Biochemist: The target is the Trp operon repressor, with this sequence: MQTDYDDLIKIFTNITDEKSMKQLFEELFTAGEQKDFTLRWNLMKDLYRGIPQREIAANYKISLCKITRGSKILKQKGSYCRKILSDRYDDHLHI
The starting binder has this sequence: SKELRKELVKIAKKNAPKIKKLVEKLKKKGVVKSFEVYVSKKKKPYVFFLFKSEAGSSVGKVNIYLDESMEVFVMPNYKEYLEFIEEVLKQ

A model of the two together, with the target as the first chain:
């Protein structure tokens, strides 16, 4: 069964500019959902950089449960989130 | 890739004095404590200087691309500093 979910994914992958992507994101998702997605991405960045989970929880004022979920995503074999973070943070220059 | 990385390292070193001067100005404002530098290995590679607050949180960053164009980002809490950063980077 082909689902409308796959159609939505194709729409996202065809958008090439930030302004259009931001507009679509803000139209499709509630303010609360936007906040949750942003938070999840931000905490995963901190997890990848090695910031302790309890420090992340204190900084964002969130439960360890939400942070553990982010950790689980990063530990999954073939995680795309991990690939993005590896591509961004693994090459640290000391200038 | 190896050659691209070498070019990005050259770009980072070339621009580091300007970014360090910017960081010192942001330190005097109490906004930034330090910075880190990374080479991003995406389809459109760039080097970026990530600005960190006293607490270690991200304040913003400057991406520098192979054509040496710059793109400035600030976290929402630091939105008021965007124009200052952009003006300093203009000289």
């Amino acid at each position: 069964m082909q689902t409308d979910y796959d159609d939505l994914i194709k729409i996202f992958t065809n958008i090439t500019d930030e302004k259009s992507m931001k507009q679509l994101f803000e139209e499709l998702f509630t303010a609360g959902e936007q906040k949750d997605f942003t938070l999840r991405w931000n905490l995963m960045k901190d997890l990848y950089r090695g910031i302790p989970q309890r420090e992340i929880a204190a900084n964002y004022k969130i439960s360890l449960c939400k942070i553990t979920r982010g950790s689980k995503i990063l530990k999954q074999k073939g995680s795309y989130c991990r690939k993005i973070l590896s591509d961004r943070y693994d090459d640290h220059l000391h200038i | 890739s190896k050659e691209l990385r070498k070019e990005l390292v050259k770009i980072a070193k070339k621009n580091a004095p300007k970014i360090k001067k910017l960081v010192e100005k942001l330190k005097k404002k109490g906004v930034v404590k330090s910075f880190e530098v990374y080479v991003s290995k995406k389809k459109k590679p760039y080097v970026f200087f990530l600005f960190k607050s006293e607490a270690g949180s991200s304040v913003g960053k400057v991406n520098i691309y192979l054509d040496e164009s710059m793109e400035v980002f600030v976290m929402p809490n630091y939105k008021e500093y965007l124009e200052f950063i952009e003006e300093v980077l203009k000289q």
Everything said here about structure or binding comes from computation, not from experiment.
The first mutant is S57M, in a binder loop. The starting design has no reliable modelled pose, so I can't say what S57 touches. What consequence does S57M have for the predicted binding of the binder to the target?

Structural biologist: Predicted binding becomes stronger, and the binder now has a pose to inspect. M57 rests against the target's I51 and N59. A likely reason is that methionine offers a long nonpolar surface where serine has little to give. S57M becomes the template.

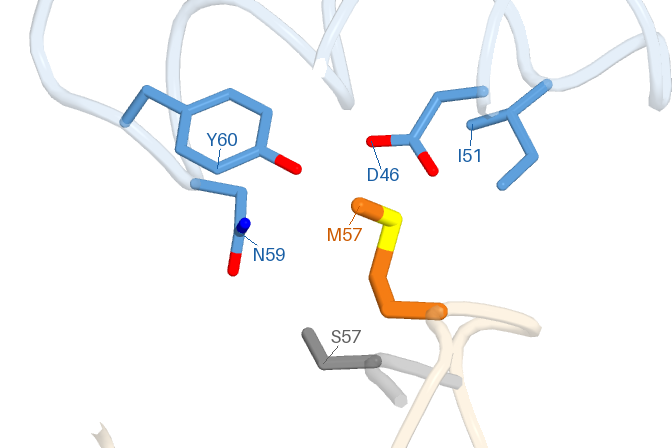
S57M, with the old side chain in gray, the new one in orange and the target's D46, I51, N59 and Y60 in blue. Here and below, any dashes link polar atoms that lie close in one sampled model; only those that persist from model to model count as bonds in the text.

Biochemist: Next is K13I + F35N + V39E. On helix 1, K13 lies against the target's I95; on strand 1, F35 just reaches I95, while V39 pairs backbone to backbone with D91 and also contacts L93. My supervisor asked me to check this: is this version predicted to be a better binder than the template?

Structural biologist: No, it's predicted to be a much poorer one, and the model no longer places it reliably, so there are no new contacts to read. V39E may contribute, since it puts a negative charge beside the target's D91, but the three mutations can't be separated. The template stays.

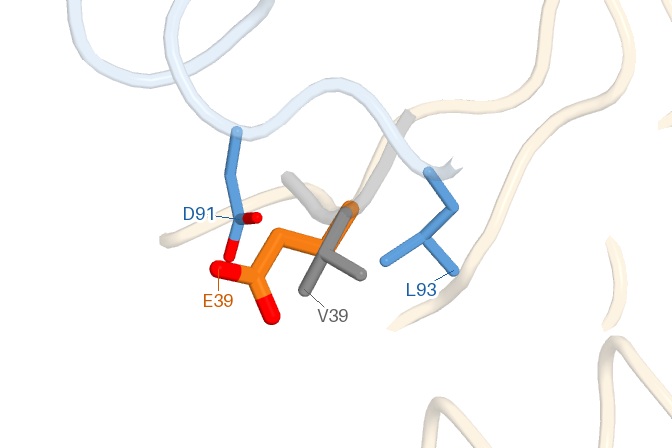
V39E laid onto the earlier design's pose, with the target's D91 and L93.

Biochemist: Now E36S + F48R + M57D. E36 on strand 1 contacts the target's H92, F48 on strand 2 covers R88 and Y89, and M57 sits on I51 and N59. Does the trio raise, lower or preserve predicted binding?

Structural biologist: It lowers it by a wide margin, and the pose is lost. F48R would set a positive charge against the target's R88, which could repel, though the blame can't be assigned within the trio. The template is unchanged.

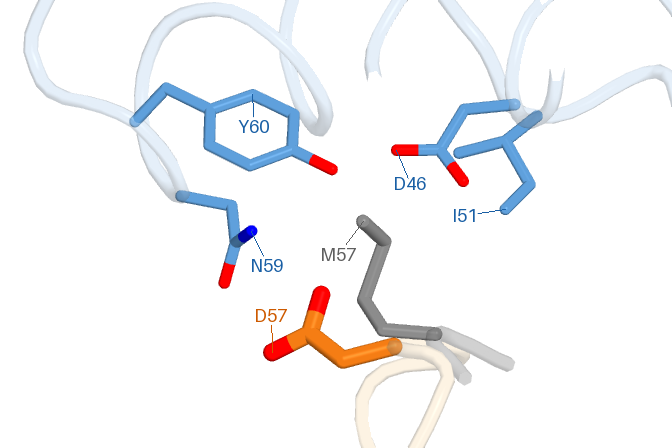
M57D laid onto the earlier design's pose, with the target's D46, I51, N59 and Y60.

Biochemist: A single mutation now, K41L. K41 is in the loop after strand 1, where its backbone hydrogen-bonds with that of the target's D87 and the residue also lies against D91. Would K41L disrupt predicted binding?

Structural biologist: Yes, severely: the prediction falls far below the template and gives no dependable pose. With only one change, position 41 is clearly sensitive. Leucine lacks the positive charge that suits a site beside two aspartates, which is probably part of the cause. K41 stays.

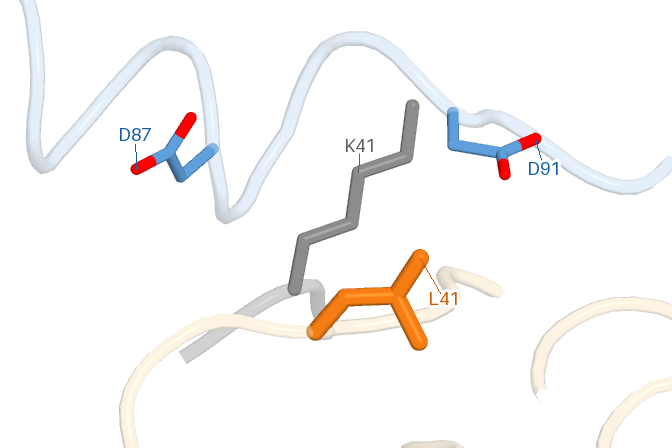
K41L laid onto the earlier design's pose, with the target's D87 and D91.

Biochemist: Then E36K + V47A + M57F. E36 contacts the target's H92, V47 on strand 2 grazes L93, and M57 sits on I51 and N59. Would the binder be expected to bind better or worse?

Structural biologist: Much worse, by the prediction, again without a trustworthy pose. Phenylalanine is nonpolar like methionine but bulkier and stiffer, so it may fit poorly at 57; the other two mutations could matter just as much. The template holds.

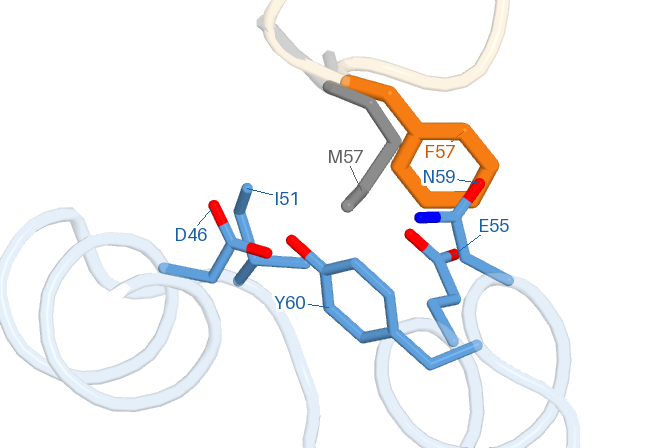
M57F laid onto the earlier design's pose, with the target's D46, I51, E55, N59 and Y60.

Biochemist: The next mutant is K20R + E36M + F48Y. K20 on helix 1 only brushes the target's I95, E36 contacts H92, and F48 covers R88 and Y89. What consequence does the set have for predicted binding?

Structural biologist: Predicted binding becomes far weaker, and the pose goes with it. E36M removes a negative charge near the target's R49 and H92, a plausible cost, but nothing here isolates it from the other two. No mutation is kept.

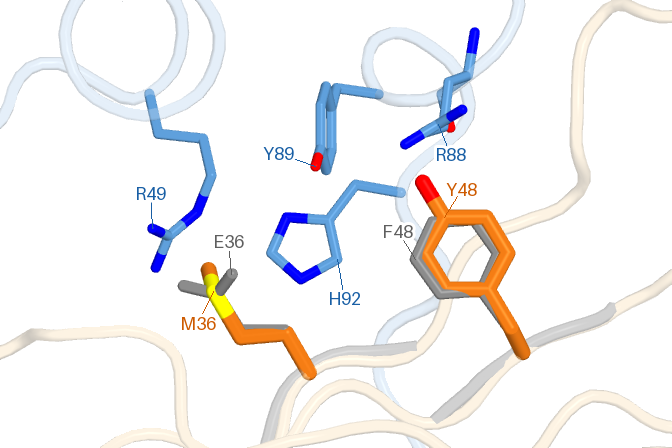
F48Y and E36M laid onto the earlier design's pose, with the target's R49, R88, Y89 and H92.

Biochemist: Now A16S + V37W + A55L. A16 on helix 1 lightly touches the target's I95. V37 on strand 1 pairs through its backbone with L93 and packs against L93 and I95. The binder's A55, in a loop, lightly touches the target's E55. Is this mutant predicted to be a better binder than the template?

Structural biologist: No, a far poorer one, with no reliable pose. Tryptophan is much larger than valine and may not fit against L93 and I95, though that is a guess within a triple mutant. The template remains as it was.

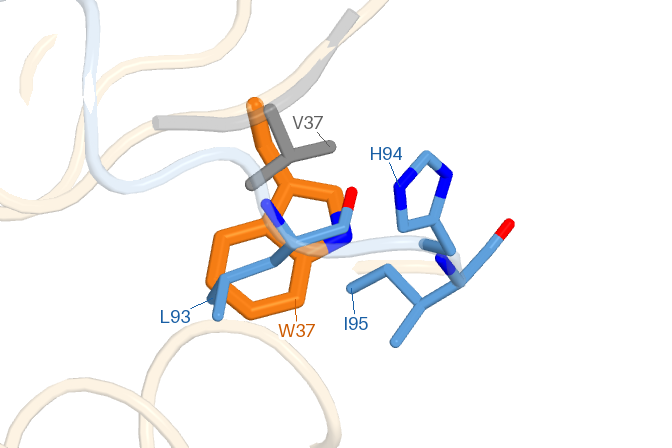
V37W laid onto the earlier design's pose, with the target's L93, H94 and I95.

Biochemist: M75F is next, on its own. M75 is in a loop and contacts the target's N42. Does the mutation raise, lower or preserve predicted binding?

Structural biologist: It lowers it drastically, and the modelled pose disappears. The drop belongs to this one mutation. A rigid aromatic ring may be too bulky for the space that flexible methionine occupies. M75 is retained.

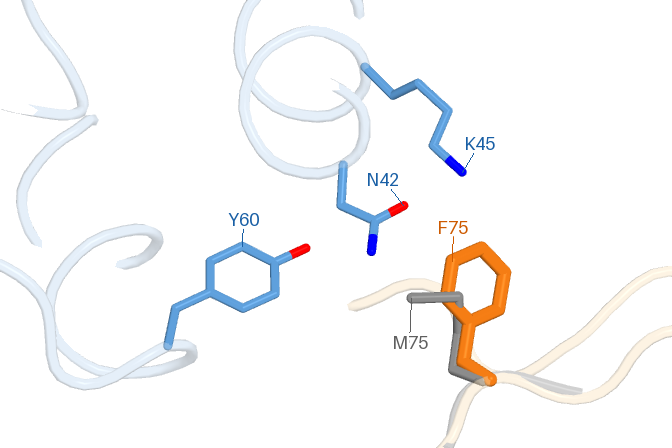
M75F laid onto the earlier design's pose, with the target's N42, K45 and Y60.

Biochemist: Consider E7K + V39L + F48K. E7 on helix 1 has no steady contact with the target, V39 pairs with D91 and packs on L93, and F48 covers R88 and Y89. Would this disrupt predicted binding?

Structural biologist: Yes, to a large degree, and no usable pose survives. F48K places a positive charge by the target's R88, a likely source of repulsion, but the three effects are tangled together. The template carries on unchanged.

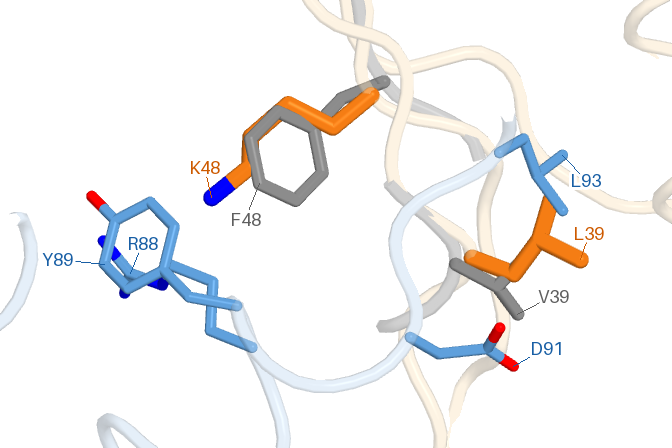
V39L and F48K laid onto the earlier design's pose, with the target's R88, Y89, D91 and L93.

Biochemist: Now K52V alone. K52 is on strand 2, with its positive charge close to that of the target's R49. Is the binder expected to bind better or worse after it?

Structural biologist: Better, according to the prediction. V52 makes only slight contact with R49, so the gain probably comes from removing the like-charge clash more than from new packing. K52V joins S57M in the template.

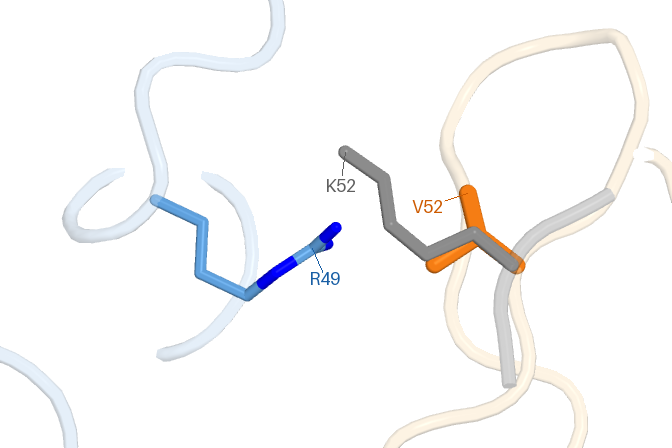
K52V, with the target's R49.

Biochemist: Next, K42Y. K42 is in the same loop as K41 and just touches the target's I84. What consequence does K42Y have for predicted binding?

Structural biologist: Predicted binding becomes stronger again. Y42 packs on the target's I84 and D87. Elsewhere, S40 now contacts R88, Y46 hydrogen-bonds to R88, and the backbone of S58 hydrogen-bonds to D46. Tyrosine's broad ring probably covers I84 better than lysine did. K42Y enters the template.

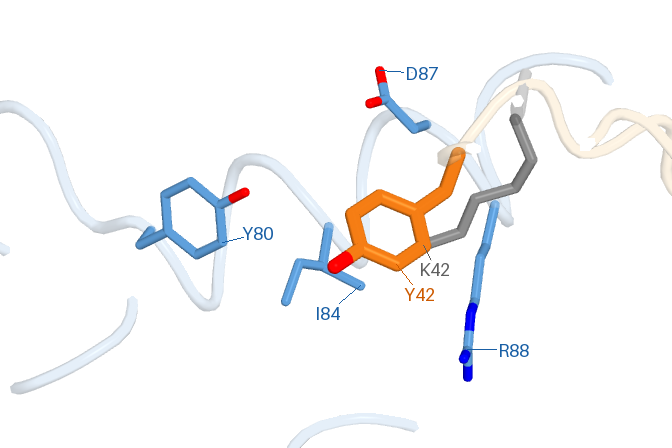
K42Y, with the target's Y80, I84, D87 and R88.

Biochemist: Position 48 returns, this time alone, as F48L. F48 covers the target's R88 and Y89. Is F48L predicted to be a better binder than the template?

Structural biologist: No, a poorer one, though the pose survives. L48 still lies on R88 and Y89, but the neighbouring F49 loses its contact with I95. Leucine is smaller and has no aromatic ring to set against R88 and Y89, which may explain the loss. F48 stays.

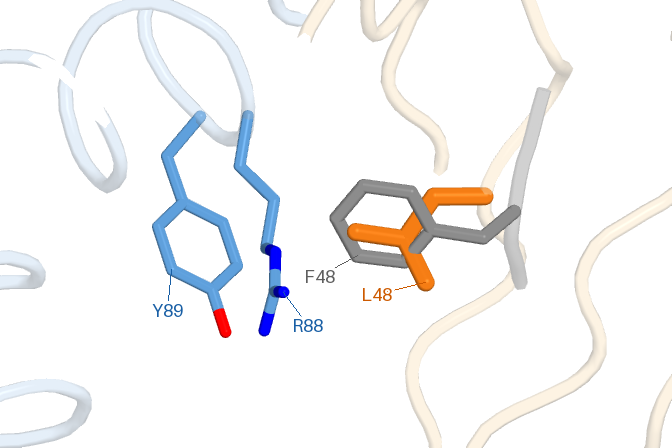
F48L, with the target's R88 and Y89.

Biochemist: S40Q, then. S40 is on strand 1 and contacts the target's R88. Does the change raise, lower or preserve predicted binding?

Structural biologist: It lowers it. Q40 still contacts R88 and K20 gains I95, but V37 and F49 both lose I95, and Y46 loses its hydrogen bond to R88. The longer glutamine may crowd a spot that suits a small residue. S40 is kept.

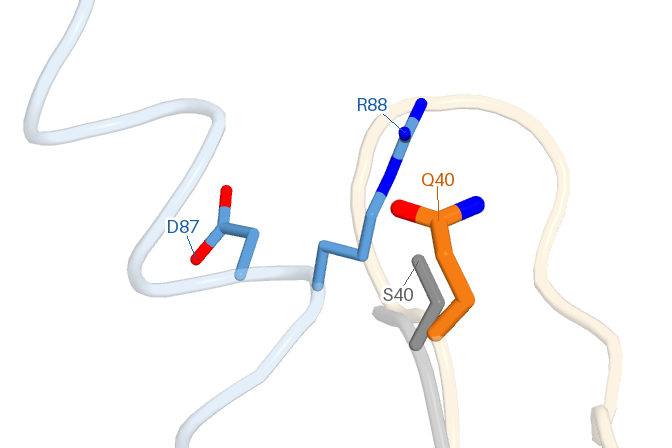
S40Q, with the target's D87 and R88.

Biochemist: Now V37P + F49Q + S58E. V37 pairs through its backbone with the target's L93 and packs on L93 and I95, F49 on strand 2 packs on I95, and S58 in a loop hydrogen-bonds to D46. Would this disrupt predicted binding?

Structural biologist: Yes, badly, and the pose is lost. Proline suits paired strands poorly, and S58E brings a negative charge up to the target's D46, so either could hurt; the combination doesn't say which does. None is carried forward.

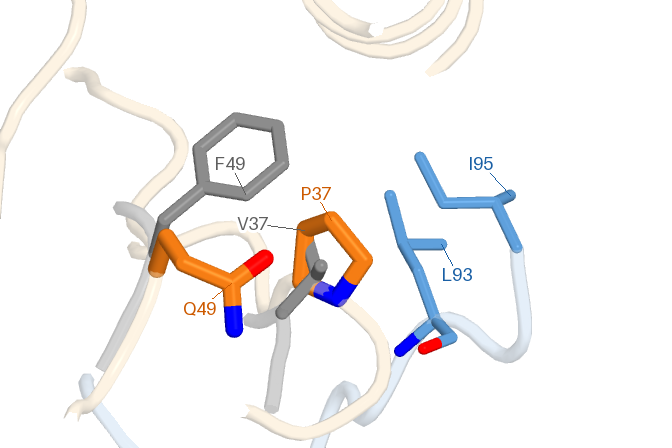
V37P and F49Q laid onto the earlier design's pose, with the target's L93 and I95.

Biochemist: Y46S is a single mutation on strand 2, where Y46 hydrogen-bonds to the target's R88. Would the binder be expected to bind better or worse?

Structural biologist: Neither; the prediction is about the same. S46 has no steady contact with the target. S40 lets go of R88 and Y42 shifts from D87 to R88, which might compensate. The hydrogen bond from Y46 seems dispensable, but the template keeps Y46.

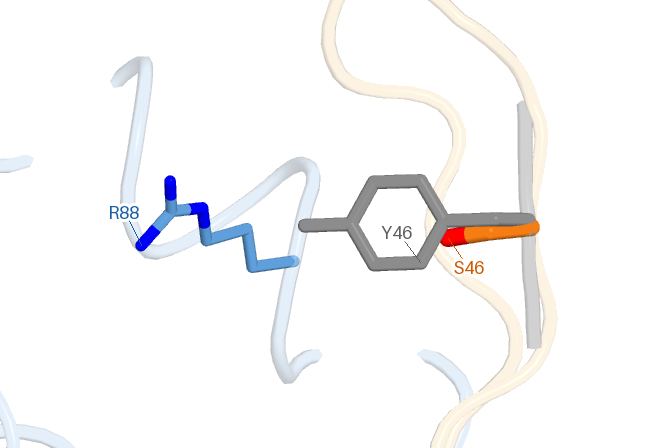
Y46S, with the target's R88.

Biochemist: The next mutant is Y46F + K61E + P76L. Y46 hydrogen-bonds to the target's R88, K61 on strand 3 sits near R88 with the same charge, and P76 in a loop grazes T38 and N42. What consequence does the trio have for predicted binding?

Structural biologist: Predicted binding becomes stronger. F46 packs on R88, E61 forms a salt bridge with R88, and L76 packs on T38. Turning a like-charge clash into an attraction is an appealing explanation, but the mutations arrive together and the credit can't be divided. All three enter the template.

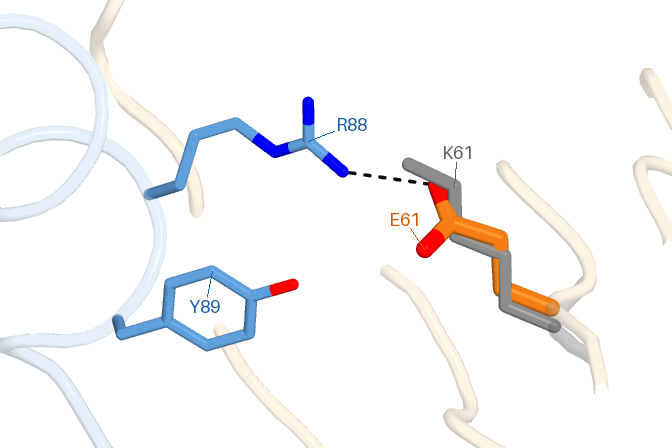
K61E, with the target's R88 and Y89.

Biochemist: Then A12S. A12 is on helix 1 and lightly touches the target's L93 and I95. Is this predicted to be a better binder than the template?

Structural biologist: No, they're predicted to be on par. S12 makes the same light contacts, although E36 loses its contact with H92. The swap is small and at a marginal contact, which fits the flat result. A12 stays.

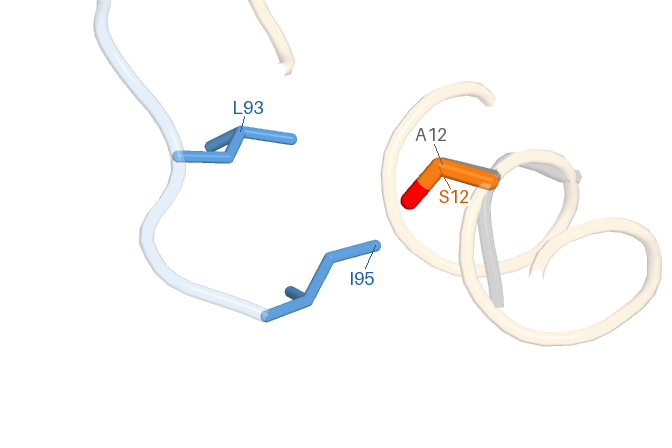
A12S, with the target's L93 and I95.

Biochemist: K41I revisits the loop. K41 still pairs through its backbone with the target's D87 and packs on it. Does K41I raise, lower or preserve predicted binding?

Structural biologist: It lowers it greatly. I41 only skims D87 and the backbone hydrogen bonding is gone; S40 also loses R88 and M57 loses Y60, while E61 gains a hydrogen bond to Y89. As with leucine, the positive charge next to D87 is missing, a likely factor. K41 remains.

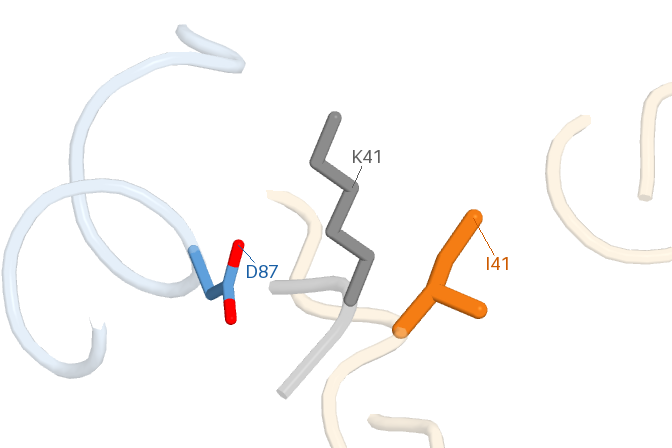
K41I, with the target's D87.

Biochemist: And M75S? M75 packs on the target's N42 and Y60. Would the mutation disrupt predicted binding?

Structural biologist: No, predicted binding looks undisturbed. S75 barely meets N42 and no longer packs on Y60, so those contacts seem to add little. A small residue is tolerated here, but with no gain the template keeps M75.

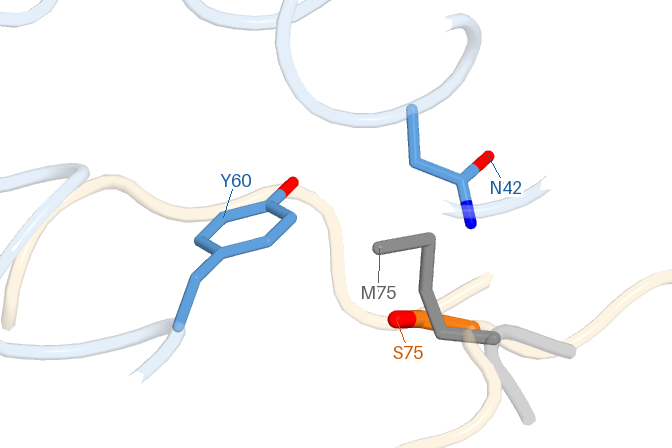
M75S, with the target's N42 and Y60.

Biochemist: Which design stands as the overall best?

Structural biologist: The template carrying S57M, K52V, K42Y, Y46F, K61E and P76L, which is predicted to be far better than the start. Its sequence is SKELRKELVKIAKKNAPKIKKLVEKLKKKGVVKSFEVYVSKYKKPFVFFLFVSEAGMSVGEVNIYLDESMEVFVMLNYKEYLEFIEEVLKQ

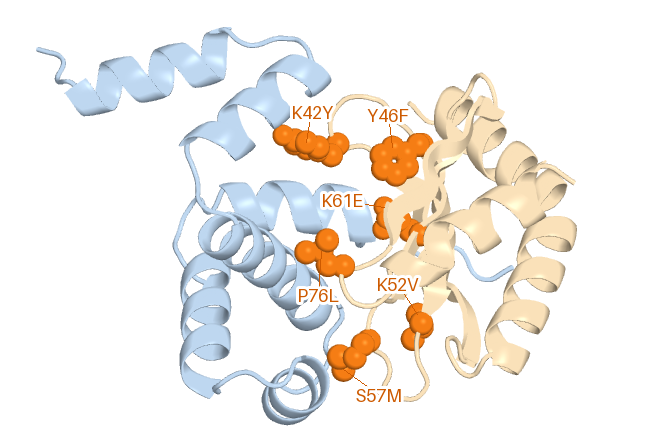
The whole final complex, with the target in pale blue, the binder in pale orange and the side chains that differ from the start as orange spheres.

Biochemist: So what does this target want from a binder?

Structural biologist: The predictions favor a strand and loop laid along the target's C-terminal end. V37 and V39 pair by backbone with L93 and D91 and present compact nonpolar side chains; every replacement there fails, though always in company. K41 should stay lysine beside D87, because leucine and isoleucine each fail alone. Next to it, tyrosine at 42 covers I84 and D87.

Around the target's R88, phenylalanine is favored at 48: leucine alone is weaker, and arginine, lysine and tyrosine appear only in failed groups. Position 40 prefers small serine to glutamine. Position 46 is forgiving, and glutamate at 61 is promising but never tested alone. Near R49, avoid lysine at 52; E36 forms a salt bridge with R49 in the final model, and its replacements all sit in failed groups.

At the other end, methionine at 57 fills the site around I51, N59 and Y60 better than serine, with aspartate and phenylalanine doubtful. At 75, methionine or serine will do, but phenylalanine is best avoided. In short, the predictions favor nonpolar side chains matched in size to their sites, negative charge facing the target's arginines, and lysine kept beside D87.